# Substitutions in a nanobody against a Vibrio transcriptional regulator

The target is a helix-turn-helix transcriptional regulator from Vibrio.

Target sequence: MDQNLASTITESETAHFFGYSSSYFSKLFFRHFGRTFNAYVTHARIRQAKRLLAEQRQSKITHIAYCCGFNDVAYFSKVFKKKTGTTPAAYRQSY

Starting nanobody (both chains are numbered sequentially, without an antibody scheme): DVQLVESGGGLVQPGGSLRLSCAASESLPTNLPAAWYRQGPGEQRELVAVILRNDITAYADSVKGRFTISRDNAKNMVYLLMSNLRPEDTAVYYCNRGKDIPWGQGTQVTVSS

Here is the predicted structure of the unmutated complex.
């Protein structure tokens, strides 16, 4: 079922929504925003995750991953560690 | 057809602030992307801010930290809060609510000392 894809933020769906080809939108986005679309979305999701980890100390890590748009907690943990240098659990513990 | 009306522009001094509003003549589905573009004299319309599904926002480097896009789905409104305005922000500003909705007239922002 494409419900999970419809809830995700894809570059091609965003491009189509605004009337661009995916390839033109990718170039336009990078030129004006300084990052690829996917890198920008990932960065925004990790920033949101950092806020939620600090604010919702009792929520499961899996719940926080889901709230930030990740469907896979293992993938979330890998991306979080790559972007921040620590696992989500260790990050929250430092608060 | 849905009509978009941008408002809130005007003449301001450098460093000033304006809030632009984008009204639609009919209710639009909630949580869809929206964007603000601007067009200076003799220039092509350029994308400056976008709000994506789930309210993730992105900004052109030229306005990052100074502009904030937001929306109020209950009022069917999209906004652009502009602060610390500079002369190079002078342009007609347009909102976009998807490829199937015609551009509005835009609203003129003029930043001049």
């Amino acid at each position: 079922m494409d419900q999970n894809l419809a809830s995700t933020i894809t570059e091609s769906e965003t491009a189509h929504f605004f009337g661009y080809s995916s390839s033109y939108f990718s170039k336009l986005f990078f030129r004006h925003f300084g990052r690829t679309f996917n890198a920008y979305v990932t960065h925004a999701r990790i920033r949101q995750a950092k806020r939620l980890l600090a604010e919702q100390r009792q929520s499961k890590i899996t719940h926080i991953a889901y709230c930030c748009g990740f469907n896979d907690v293992a993938y979330f943990s890998k991306v979080f560690k790559k972007k921040t240098g620590t696992t989500p659990a260790a990050y929250r513990q430092s608060y | 057809d849905v009509q978009l009306v941008e408002s809130g522009g005007g003449l301001v001094q450098p460093g000033g602030s304006l809030r632009l509003s984008c009204a639609a003549s009919e209710s639009l589905p909630t949580n869809l992307p929206a964007a603000w573009y601007r067009q200076g004299p003799g220039e092509q319309r350029e994308l400056v801010a976008v709000i994506l599904r789930n309210d993730i926002t992105a900004y052109a480097d030229s306005v990052k930290g100074r502009f904030t896009i937001s929306r109020d789905n209950a009022k069917n409104m999209v906004y652009l809060l502009m602060s610390n305005l500079r002369p190079e922000d002078t342009a007609v500003y347009y909102c976009n609510r998807g490829k199937d909705i015609p551009w509005g007239q835009g609203t003129q922002v003029t930043v001049s000392s």

Every structure and every effect on binding described here is computed rather than measured.

## Variant 1: V50P and A58Y

In the binder's CDR2, Val50 rests against target Phe18 and Phe33, and Ala58 against target Phe29, Phe33 and Tyr40. With both replaced, predicted binding is much weaker, so the starting design remains the parent.

The variant cannot be placed reliably on the target. Proline may disrupt the strand, or tyrosine may be too bulky among the aromatic rings.

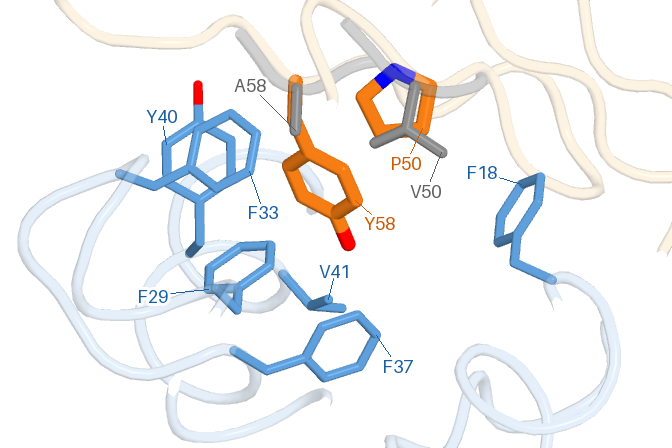
A58Y and V50P near target Phe18, Phe29, Phe33 and Tyr40, with old side chains gray, new ones orange and target residues blue. Each close-up shows one of several predicted models, with close polar atoms joined by dashes; only those that persist from model to model count as bonds in the text.

## Variant 2: R53Y, A58V and R97M

Binder Arg53 grazes target Ala6 and Ile9, Ala58 occupies its aromatic pocket, and Arg97 in CDR3 just reaches target Phe17. This variant ranks lower than the parent.

Tyr53 now packs against target Ile9, Val58 keeps alanine's partners, and Met97 stays marginal. However, binder Ala60 loses target His32 and binder Lys99 loses target Phe18, suggesting a less favorable seating overall.

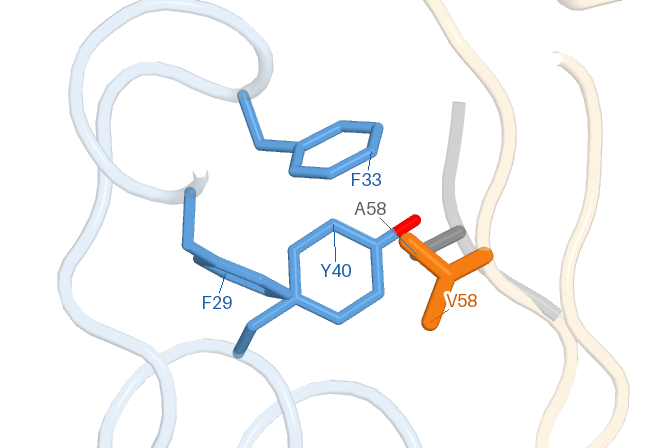
A58V among target Phe29, Phe33 and Tyr40.

## Variant 3: A58S and K99Y

The binder's pocket residue Ala58 changes along with Lys99, which lies along target His16, Phe17, Phe18 and Gly19 and shares a backbone hydrogen bond with Phe17. The modelled interaction gets far weaker.

No dependable complex emerges. Serine may bury an unpaired hydroxyl, or a rigid tyrosine ring may fit poorly where lysine could bend along the surface.

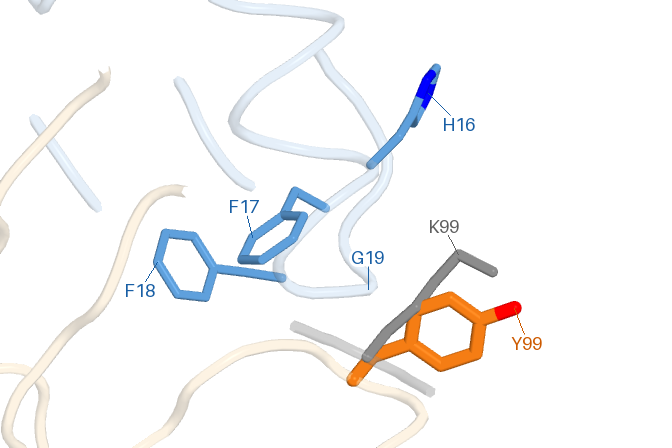
K99Y beside target His16, Phe17, Phe18 and Gly19.

## Variant 4: L32Q, T57I and A58V

Leu32 in CDR1 contacts target Phe17, binder Thr57 brushes target Tyr40, and neighboring Ala58 faces the pocket. The combination underperforms in silico by a wide margin.

Its position on the target is uncertain. Putting a polar amide against target Phe17 is one plausible cost, but it cannot be separated from the other substitutions.

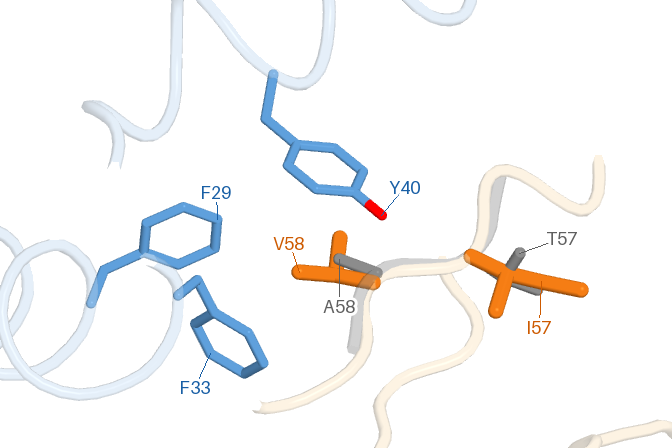
A58V and T57I with target Phe29, Phe33 and Tyr40.

## Variant 5: L32G, T57L and A58V

The same binder residues change: Leu32 on target Phe17, Thr57 beside target Tyr40, and Ala58 in the pocket. Predicted binding is weaker than the parent's.

Gly32 hardly reaches target Phe17, and binder Lys99 stops packing against that ring too. Leu57 stays peripheral, Val58 keeps the pocket contacts, and binder Ala60 moves from target His32 to Phe33. Poorer coverage of target Phe17 probably contributes.

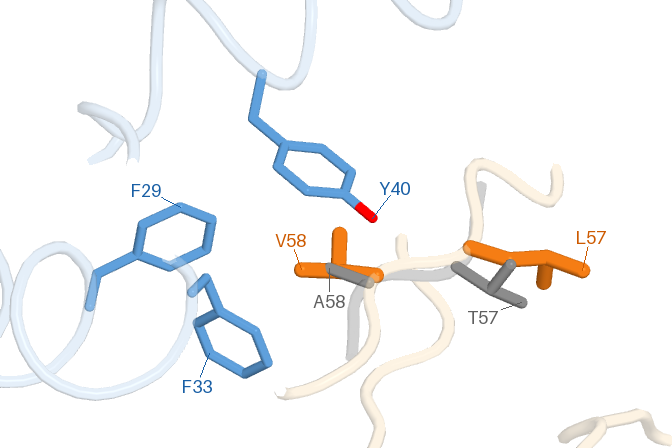
A58V and T57L with target Phe29, Phe33 and Tyr40.

## Variant 6: L52F, A58L and Y59R

Binder Leu52 touches target Ile9 and Phe37, Ala58 points into the pocket, and the backbone of Tyr59 hydrogen-bonds to target Tyr40. The variant ranks far lower.

Without a trustworthy pose, the cause stays open. Enlarging two interface side chains together may crowd CDR2, or losing the ring at 59 may unsettle the nanobody itself.

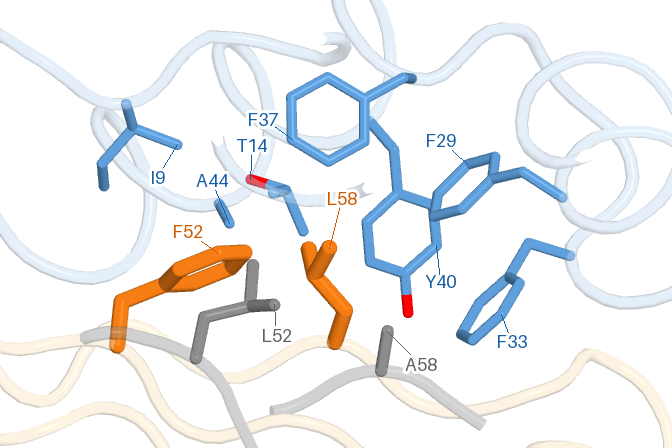
A58L and L52F near target Ile9, Phe29, Phe33, Phe37 and Tyr40.

## Variant 7: L32I and N54G

Binder Leu32 leans on target Phe17, while Asn54 in CDR2 only skims target Ser7. The modelled interaction gets stronger, and this variant becomes the parent.

Ile32 still covers target Phe17, Gly54 has no consistent partner, and binder Lys99 loses target Phe18. These contacts do not explain the gain. Glycine may ease the CDR2 turn, since it adopts backbone angles that strain most residues.

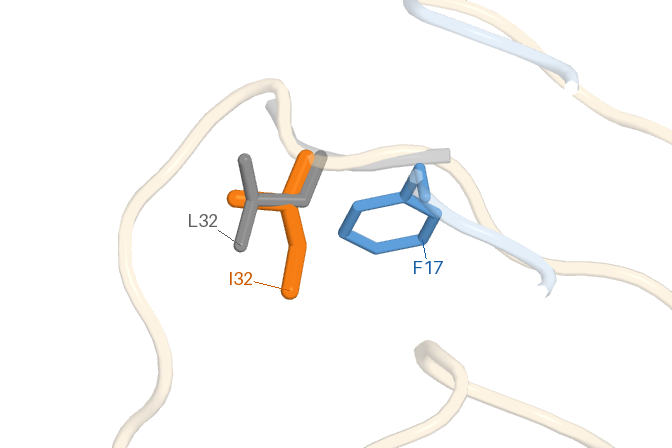
L32I next to target Phe17.

## Variant 8: L28I, T57P and A58L

Leu28 in CDR1 has no regular target contact, binder Thr57 grazes target Tyr40, and Ala58 meets target Phe29, Phe33 and Tyr40. This variant outperforms the parent in silico, and all three substitutions are carried forward.

Leu58 keeps those aromatic partners and adds target Phe37. Ile28 remains off the interface, and Pro57 only brushes target Tyr40 and Arg47. Fuller occupation of the pocket is the likeliest explanation, though it is not isolated. A58L also appears in variant 6, so the surrounding sequence matters.

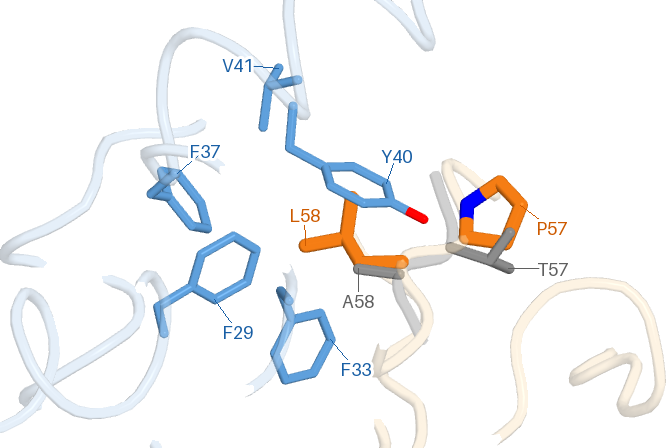
A58L and T57P with target Phe29, Phe33, Phe37 and Tyr40.

## Variant 9: A34P and L52R

Ala34 in CDR1 lightly touches target Phe18, and binder Leu52 sits against target Ile9 and Phe37. Predicted binding is far weaker, and the parent stays.

No binding mode is predicted with confidence. Arginine may push a long, charged side chain into largely hydrophobic surroundings, while proline could distort the backbone between binder Pro33 and Ala35, which both contact the target.

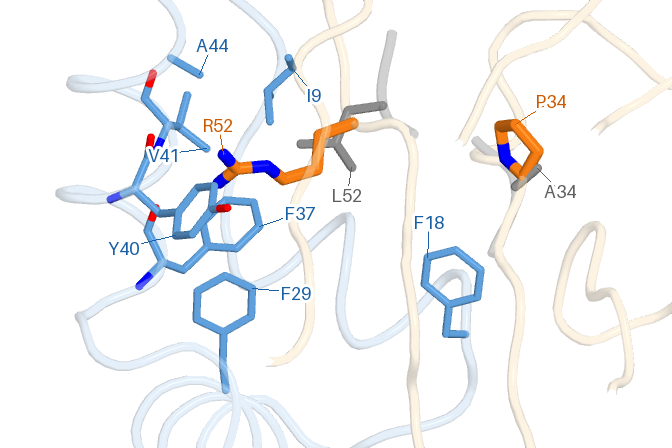
L52R and A34P laid onto the parent's pose, near target Ile9, Phe18 and Phe37.

## Variant 10: V50I and Y59G

In this parent, binder Val50 contacts target Phe18, and Tyr59 makes its backbone hydrogen bond to target Tyr40. The pair of substitutions ranks lower.

Ile50 adds target Phe33 and Gly59 keeps the hydrogen bond, but binder Leu58 loses target Phe37. The extra methyl group may displace Leu58, or glycine may loosen the strand that carries it.

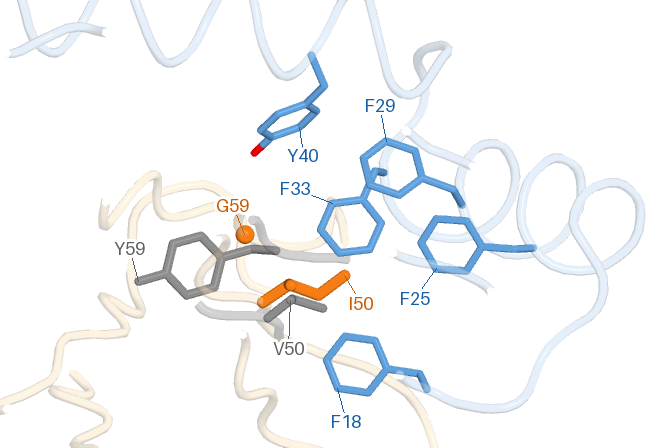
V50I and Y59G near target Phe18, Phe33 and Tyr40.

## Variant 11: Y59F and N96F

Binder Tyr59 holds target Tyr40 through its backbone, and Asn96 in CDR3 lies against target Phe18. With phenylalanine at both positions, the modelled interaction gets weaker.

Phe59 preserves the backbone bond, and Phe96 reaches target Phe17 as well as Phe18. Binder Leu47 and Arg53 gain packing against target Phe18 and Thr8, respectively. Yet binder Pro33 and Ala35 lose target Phe18, and framework Tyr37 loses its hydrogen bond to target Tyr20. The large ring at 96 seems to displace neighbors that already fit.

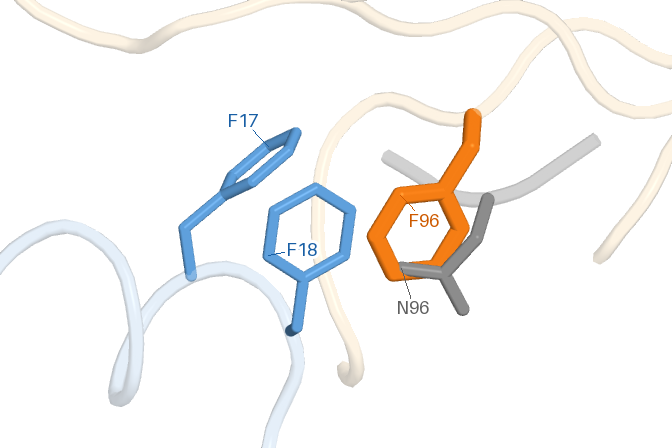
N96F beside target Phe17 and Phe18.

## Variant 12: P33Y, A35K and Y59L

In CDR1, Pro33 contacts target Phe17 and Phe18, and Ala35 also meets Phe18. Binder Tyr59 supplies the backbone bond to target Tyr40. This variant heavily underperforms in silico.

The pose is too uncertain to yield contacts. Two compact residues become large, one of them charged, which plausibly leaves too little room for the target's rings.

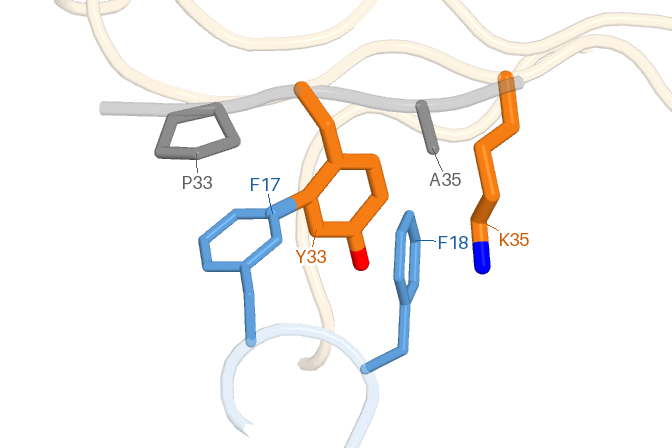
P33Y and A35K beside target Phe17 and Phe18.

## Variant 13: R53Y and P57F

Binder Arg53 by now hydrogen-bonds to target Thr8 and packs against Ile9, while binder Pro57 skims target Tyr40 and Arg47. Predicted binding is essentially unchanged, and the parent is kept.

Tyr53 retains target Ile9 without the hydrogen bond, and Phe57 stays peripheral. Elsewhere, binder Gly54 gains a backbone hydrogen bond to target Gln48, and binder Ile56 and Lys99 pick up target Ala44 and His16, respectively. The gains and the loss may cancel.

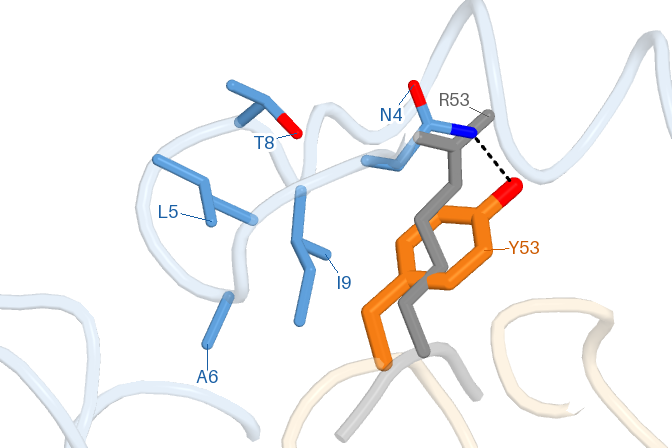
R53Y near target Leu5, Thr8 and Ile9.

## Variant 14: L52H and P57I

Binder Leu52 rests on target Ile9 and Phe37, and binder Pro57 lies at the edge near target Tyr40 and Arg47. The variant ranks higher and becomes the parent.

His52 keeps target Ile9 and trades target Phe37 for a hydrogen bond to Thr14, while Ile57 makes only glancing contacts. Binder Gly54 gains the backbone bond to target Gln48, Lys99 gains target His16, and Pro33 loses target Phe18. Histidine probably suits this spot because its compact ring can both pack and pair with a hydroxyl, although P57I may contribute.

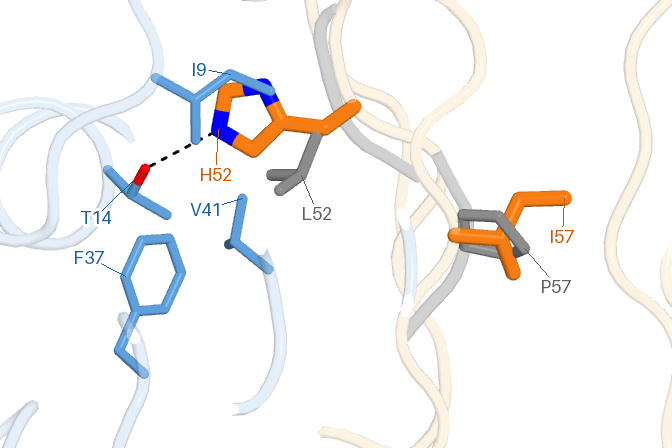
L52H and P57I with target Ile9, Thr14 and Phe37.

## Variant 15: G54D and I56T

Binder Gly54 hydrogen-bonds through its backbone to target Gln48, and Ile56 contacts target Ile9 and Arg45. The modelled interaction gets weaker.

Asp54 touches target Ile9 and forms a salt bridge with target Arg45, but the Gln48 bond disappears, and Thr56 retains only target Ile9. Binder Arg53 loses packing against target Leu5 and Ile9, and Lys99 loses target His16, though Pro33 regains target Phe18. The salt bridge apparently cannot repay the lost packing and hydrogen bond.

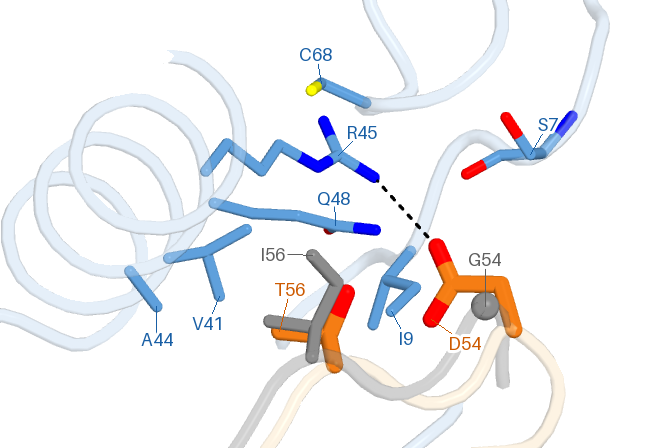
I56T and G54D near target Ile9, Arg45 and Gln48.

## Variant 16: I57F and N96R

Binder Ile57 brushes target Tyr40, Ala44 and Arg47, while binder Asn96 sits against target Phe18. Replacing them makes predicted binding much weaker.

No reliable arrangement is found. Since variant 13 tolerates phenylalanine at 57, suspicion falls on Arg96, which would bring bulk and charge against target Phe18.

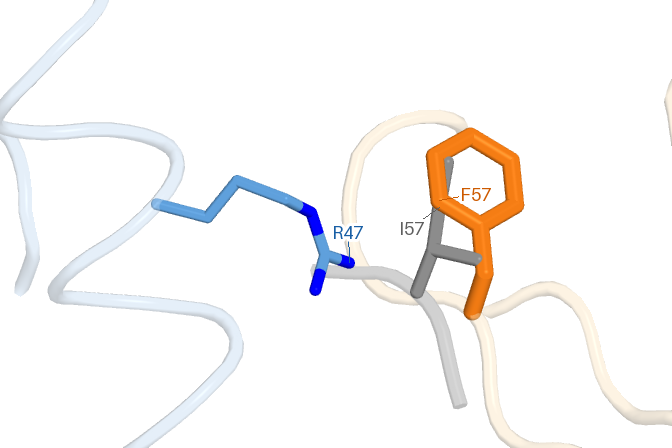
I57F beside target Arg47.

## Variant 17: P33F, I56V and Y59I

Binder Pro33 touches target Phe17, Ile56 meets target Ile9 and Arg45, and the Tyr59 backbone bonds to target Tyr40. The variant ranks far below the parent.

The complex is again too uncertain to inspect. As in variant 12, an aromatic ring replaces Pro33 while an aliphatic side chain replaces Tyr59, so either could be responsible. Shortening Ile56 may also cost packing.

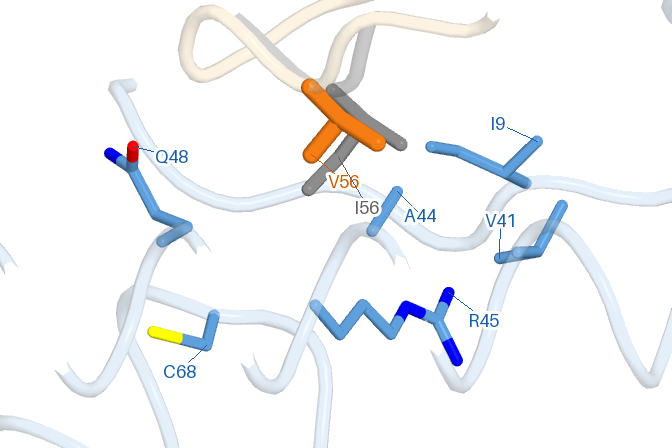
I56V near target Ile9, Ala44 and Arg45.

## The resulting design

The best design is variant 14, which carries L28I, L32I, L52H, N54G, T57I and A58L relative to the start. It ranks far higher than the starting nanobody, and its interface is predicted with confidence.

Final sequence: DVQLVESGGGLVQPGGSLRLSCAASESIPTNIPAAWYRQGPGEQRELVAVIHRGDIILYADSVKGRFTISRDNAKNMVYLLMSNLRPEDTAVYYCNRGKDIPWGQGTQVTVSS

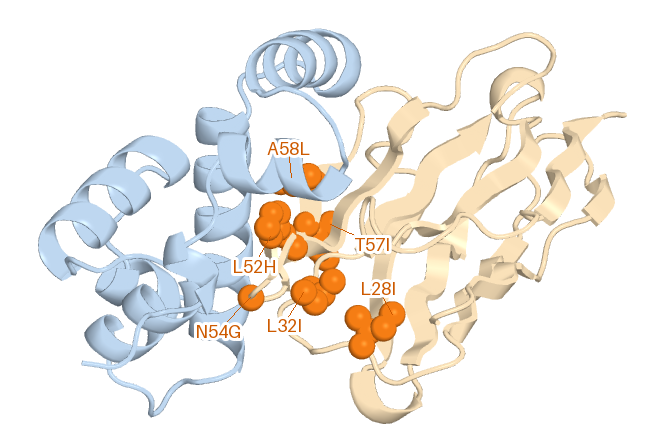
The whole final complex, with the target pale blue, the binder pale orange and side chains that differ from the start as orange spheres.

## What this target wants from a binder

The predictions favor small or medium nonpolar side chains against the target's aromatic surface. Binder Leu58 fills the pocket formed by target Phe29, Phe33, Phe37 and Tyr40, with framework Leu47, Ala60 and Asp61 also against Phe33. Binder Ile32, Pro33 and Lys99 cover target Phe17, while the compact Ala35, Val50 and Asn96 surround target Phe18.

Around target Ile9, they favor packing combined with well-placed polar groups. Binder Ile56 supplies hydrophobic surface, His52 bonds to target Thr14, Arg53 pairs with target Thr8 and Glu13, and the Gly54 backbone reaches target Gln48. Elsewhere, hydrogen bonds join binder Tyr37 to target Tyr20, and the backbones of binder Tyr59, Asp61 and Lys99 to target Tyr40, His32 and Phe17, respectively. Binder position 57 is peripheral and accepts varied side chains.

The predictions disfavor designs with bulky residues at binder positions 33, 35 or 96, proline at 34 or 50, arginine or phenylalanine at 52, or less hydrophobic surface at 32 or 56. Every variant replacing Tyr59 also ranks lower, even where its backbone bond survives. Because the substitutions always come in combination, each of these preferences is an inference. Above all, the predictions argue against adding a contact at the expense of neighbors that already fit.